User: What surface does the binder cover on this target, a PLAT domain-containing protein from Chloroflexota?

Target: MSIIEWEDKLVKQNTYTIWIRTGDDALAGTDSNVFIQLFGTTGKTESIHLPARDIFSFEAGGTDQYVLEVPDIGDLTRCCIGHDDSEGDSGWYVVDVRIADDETDREWLFTFNQWIGKAESGKLFACVDLSH

Starting binder, a 71-residue minibinder: MSIEERFEELIEKYRDNPEMKALLLELLQGDEKVAESYLSLLESSDVDSDDEEFFMTTIFKSALERLKASQ

Model: It covers a strand face bearing the target's F35, C80 and F125, flanked by loops carrying D84, D85 and L124. The binder's fourth helix lies across the strands, and its third reaches the loops. Every structure and binding outcome here is computed rather than measured.

User: Call the best design so far the template. Do the binder substitutions S45W, M56Y and I59Y tend to improve or spoil binding?

Model: They are predicted to spoil it badly. In the template, M56 rests on the target's F125, I59 sits against its G82, D84 and L124, and S45 grazes its K123. These aromatic replacements may be too bulky, but the mutant has no reliable pose to show it.

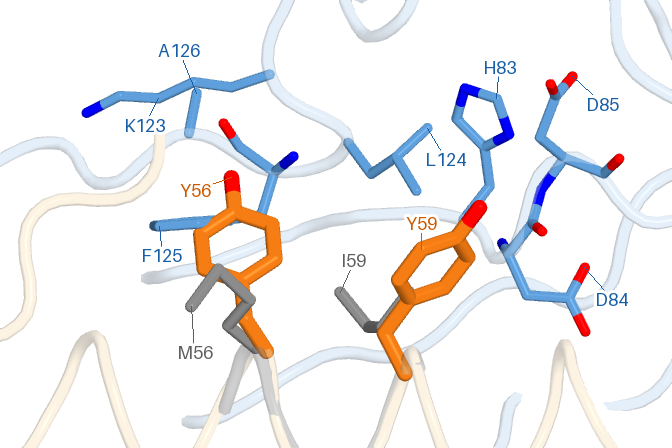
I59Y and M56Y laid onto the template's pose near target D84, L124 and F125, with old side chains gray, new ones orange and target residues blue. Dashes in these pictures mark polar contacts in a single prediction; the description keeps to bonds found in a majority of the models.

User: Is the S37K, F54K mutant predicted to strengthen or weaken binding?

Model: Predicted to strengthen it greatly. S37, in the third helix, has no stable contact, whereas K37 forms a salt bridge and a backbone hydrogen bond with the target's D85. K54 swaps a glancing contact for a salt bridge to the target's E46. The binder's Y38, S45 and E52 also gain polar contacts. Pairing lysines with acidic residues plausibly helps, though neither is tested alone. Both enter the template.

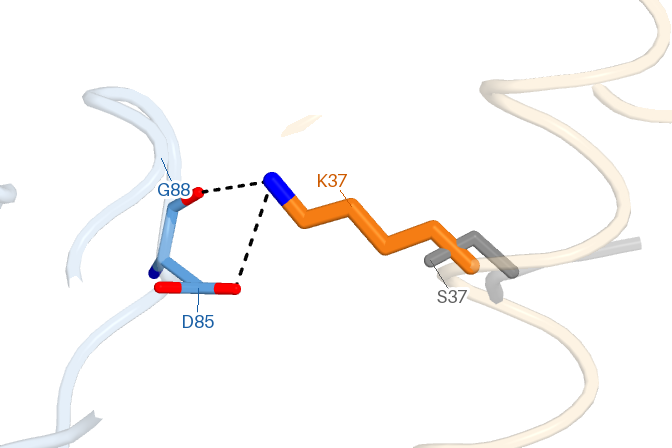
S37K beside target D85 and G88.

User: How should F55K with S62Y rank against the template?

Model: Far below it in predicted binding, with no dependable pose. F55 nestles among the target's F35, I36, Q37, C80, I81 and F125, a largely nonpolar site where a charge is probably costly. S62 hydrogen-bonds to the target's N33 and D84, and tyrosine may not fit there.

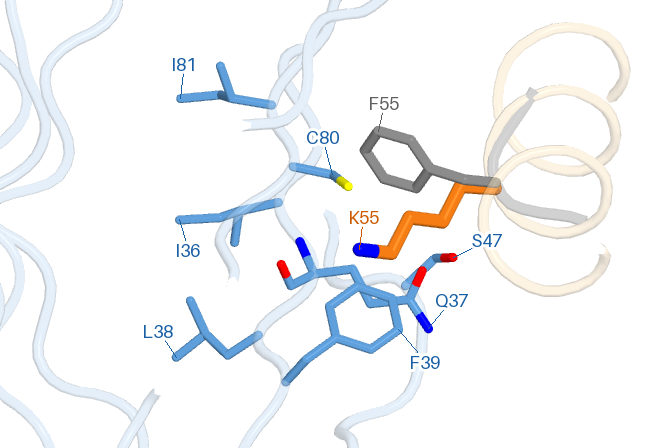
F55K laid onto the template's pose near target Q37, C80 and I81.

User: Does F55W with R66E tend to help or hurt?

Model: It is expected to hurt severely, and no convincing pose emerges. Tryptophan may overfill the F55 site. R66 bonds to the target's N33 and pairs with its E87, an attraction that glutamate would reverse.

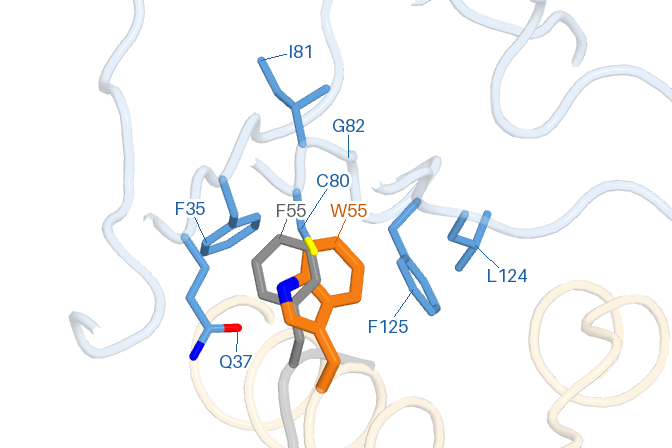
F55W among target F35, C80 and F125.

User: Do S45T, M56L, T58V and R66K strengthen or weaken predicted binding?

Model: They strengthen predicted binding. The loop residue T45 keeps serine's hydrogen bond to the target's L124 backbone and adds packing against K123 and F125. L56 reaches the target's L124 as well as F125, and V58 offers a nonpolar surface to the same target F35 and S47. K66 keeps the salt bridge to the target's E87 but drops the bond to N33. Snugger packing may explain the shared gain, and all four carry forward.

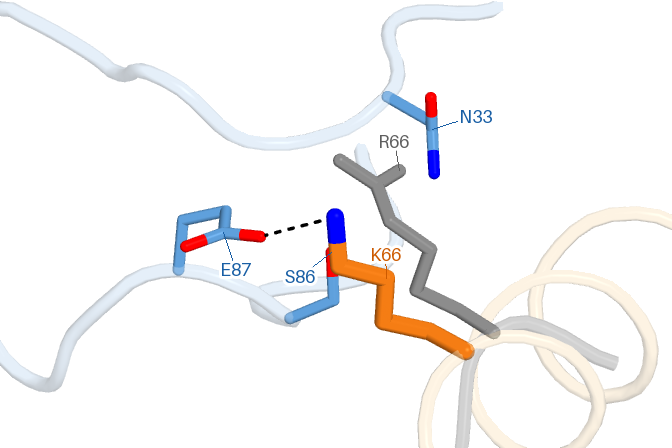
R66K near target N33, S86 and E87.

User: Where does the K37Y, E52V, F55V, S62H mutant rank?

Model: Far below the template in the predictions, without a trustworthy pose. It removes the charges that pair the binder's K37 with target D85 and D89, and its E52 with target R78. It also shrinks F55 and replaces the hydrogen-bonding S62. Any of these could contribute.

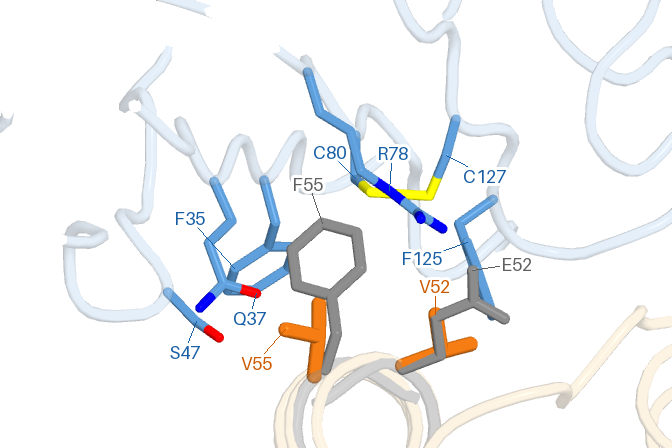
F55V and E52V laid onto the template's pose near target F35, R78 and F125.

User: Do K37E, L41M, S62I and K66I improve or spoil things?

Model: They are predicted to spoil binding badly, leaving the pose uncertain. E37 would bring a negative charge to the target's acidic D85 loop. Isoleucine can reproduce neither the hydrogen bonds of S62 nor the salt bridge of K66. Methionine's effect where L41 meets the target's G117 and L124 cannot be separated out.

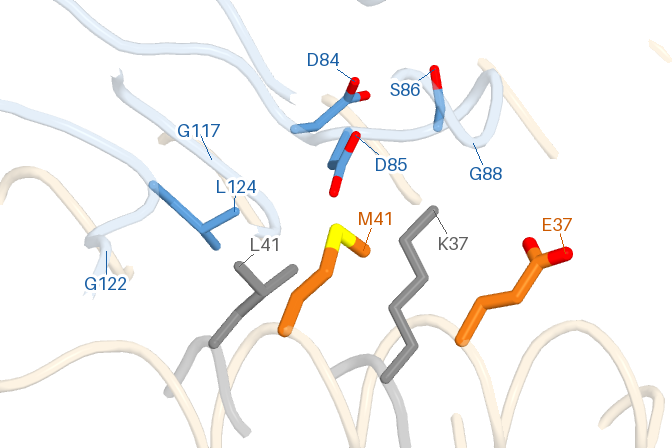
L41M and K37E near target D85, G117 and L124.

User: Is F55L with S62R predicted to bind more strongly or more weakly?

Model: Predicted to bind much more weakly, with no reliable pose. Leucine stays nonpolar but would cover less of the strand face. Arginine might seem suited to the target's D84, yet it may be too long for the space S62 occupies.

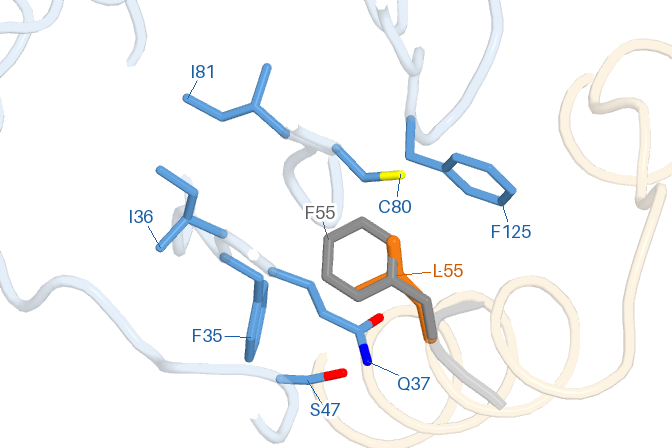
F55L among target F35, Q37, C80 and F125.

User: How does L41Q with K66E compare with the template?

Model: About level in predicted binding, so the template stays. Q41 hydrogen-bonds to the target's D85 and still touches L124. E66 sits near the like-charged target E87 but bonds to N33, while the binder's S62 loses that bond. The salt bridge at 66 thus looks dispensable, which points toward tryptophan as the problem in the F55W, R66E mutant.

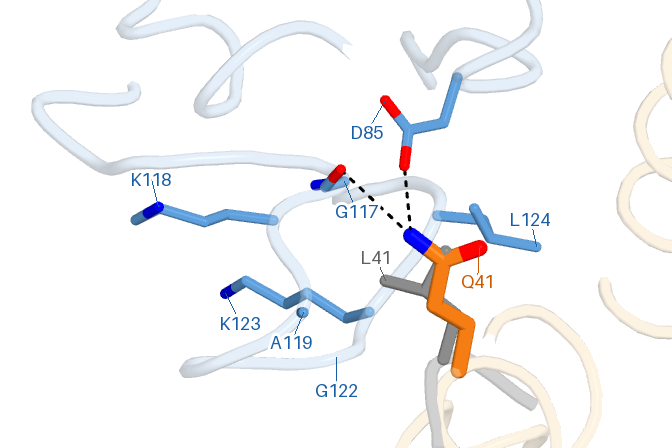
L41Q near target D85, G122 and L124.

User: Do L41H, F55I, I59K and S62R tend to help or hurt?

Model: They are expected to hurt greatly, and no credible pose remains. I59K puts a charge where isoleucine lies against the target's F35 and L124. The mutant also alters the packing residues L41 and F55 and enlarges S62, so the cause is unresolved.

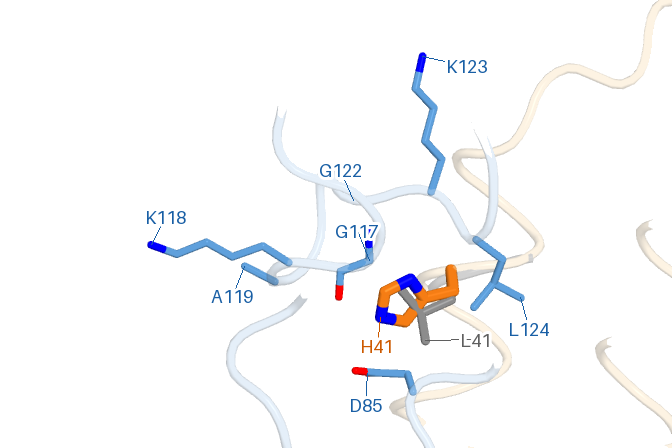
L41H laid onto the template's pose near target D85, G117 and L124.

User: Are S44G, F60M and L67I predicted to strengthen or weaken binding?

Model: Predicted to strengthen it, and all three join the template. G44, like serine, only skims the target's G122 and K123. M60 newly brushes the target's L124, and position 67 has no stable contact either way. Some packing elsewhere is lost, so the contacts do not explain the gain.

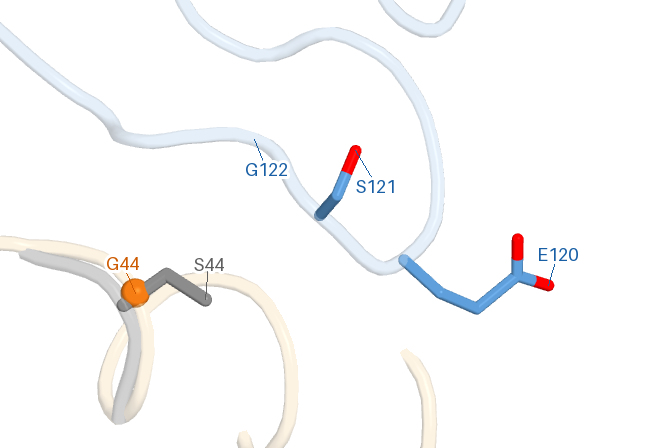
S44G beside target E120, S121 and G122.

User: How should G44Q, T45Y, D46L and V58N rank?

Model: Far below the template in predicted binding. Y45 still lies against the target's K123 and F125 but loses the hydrogen bond to the L124 backbone. Polar N58 gives up valine's packing on the target's F35. Q44 only grazes the target, L46 loses a faint contact, and the binder's L41 and E52 shed some packing. The losses at 45 and 58 are plausible causes.

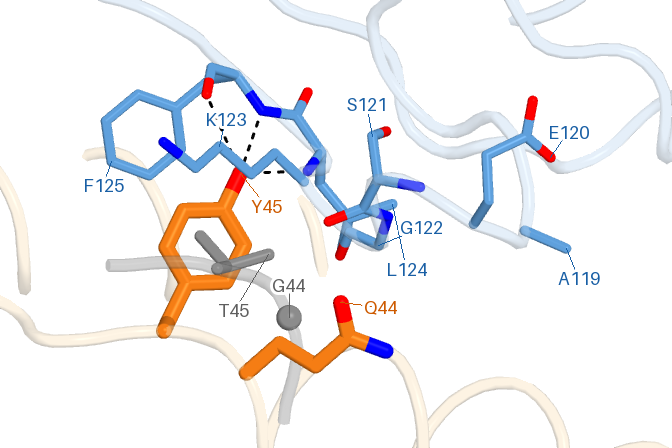
T45Y and G44Q along the target segment from A119 to F125.

User: Do L23Y, K33A and S40E improve or spoil binding?

Model: Seemingly neither, in the predictions. Binder positions 23 and 33 make no lasting contact, and 40 just brushes the target's G122 as serine or glutamate. The template stays.

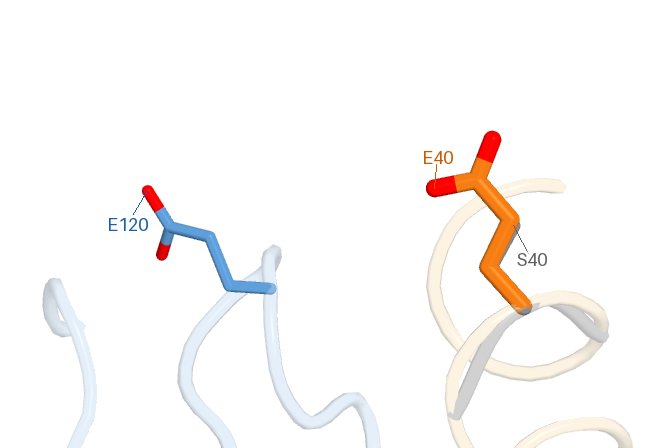
S40E near target E120.

User: Is the Q29D, S40E, L42I mutant predicted to be stronger or weaker?

Model: Neither; predicted binding stays about the same, and the template is kept. Position 29 does not engage the target, while 40 and 42 only skim its G122 and L124, before and after.

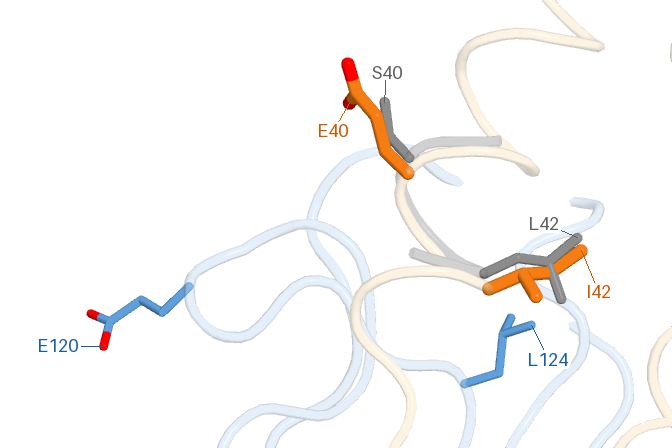
S40E and L42I near target E120 and L124.

User: Where do K37R, S40A, E52D and F55L rank together?

Model: Level with the template in predicted binding, so none is kept. R37 preserves the bonds to the target's D85, D52 still pairs with its R78, and A40 remains peripheral. L55 retains only the target's F125 from phenylalanine's broad footprint, and the contacts do not explain why that costs so little. It suggests that S62R drives the loss in the F55L, S62R mutant, although the templates differ.

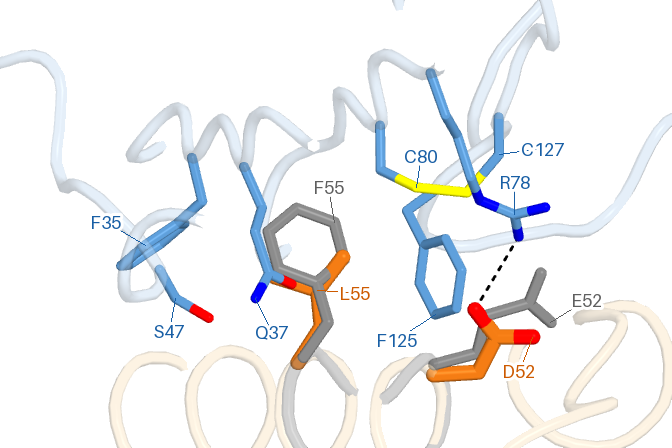
F55L and E52D near target F35, R78 and F125.

User: Does A22S with S40E tend to help or hurt?

Model: It is predicted to do neither, leaving the template unchanged. Position 22, in the second helix, has no stable contact as either residue, and E40 again only grazes the target's G122.

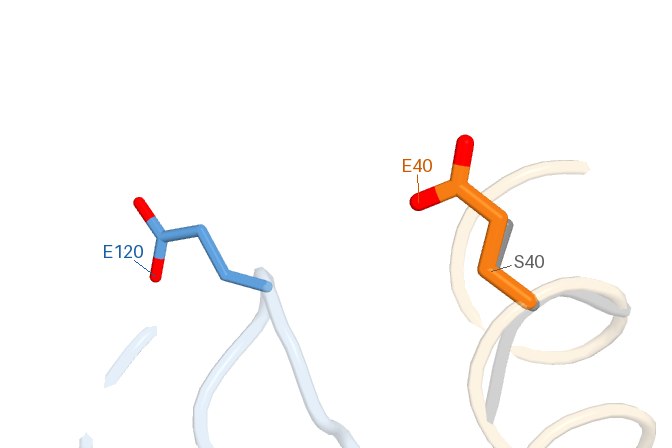
S40E beside target E120.

User: Which design comes out best, and what does this target want from a binder?

Model: The best carries S37K, S44G, S45T, F54K, M56L, T58V, F60M, R66K and L67I. Its modelled interface is confident, and its predicted binding is far better than the start's.

Final binder: MSIEERFEELIEKYRDNPEMKALLLELLQGDEKVAEKYLSLLEGTDVDSDDEEKFLTVIMKSALEKIKASQ

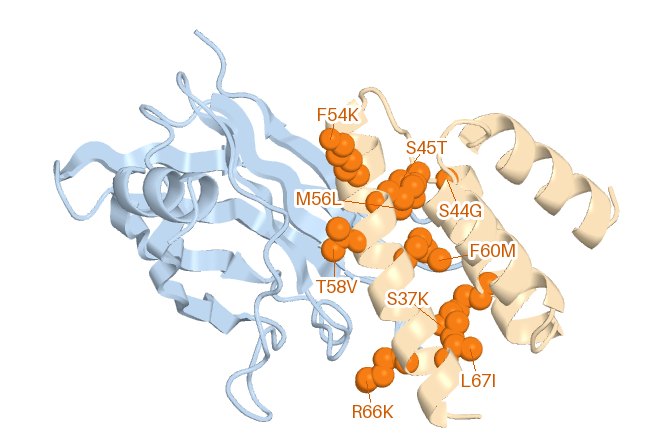
The final complex, with the target pale blue, the binder pale orange and side chains that differ from the start as orange spheres.

The predictions favor a nonpolar center on the binder: F55, L56, V58 and I59 over the target's F35, C80, L124 and F125. Leucine can serve at 55 in at least one setting, but mutants with lysine, tryptophan, valine or isoleucine there fare poorly, always alongside other substitutions.

Around that center, they favor lysine or arginine at binder position 37 for the target's D85, an acidic residue at 52 for its R78, and a small hydroxyl residue at 45 by its L124 backbone. Serine at 62, bonding to the target's N33 and D84, looks worth keeping: every mutant replacing it ranks far lower, though none does so alone. Binder positions 40, 41 and 66 appear more tolerant. The predictions argue against extra bulk or charge in the center, large residues at 45 or 62, and an acid at 37.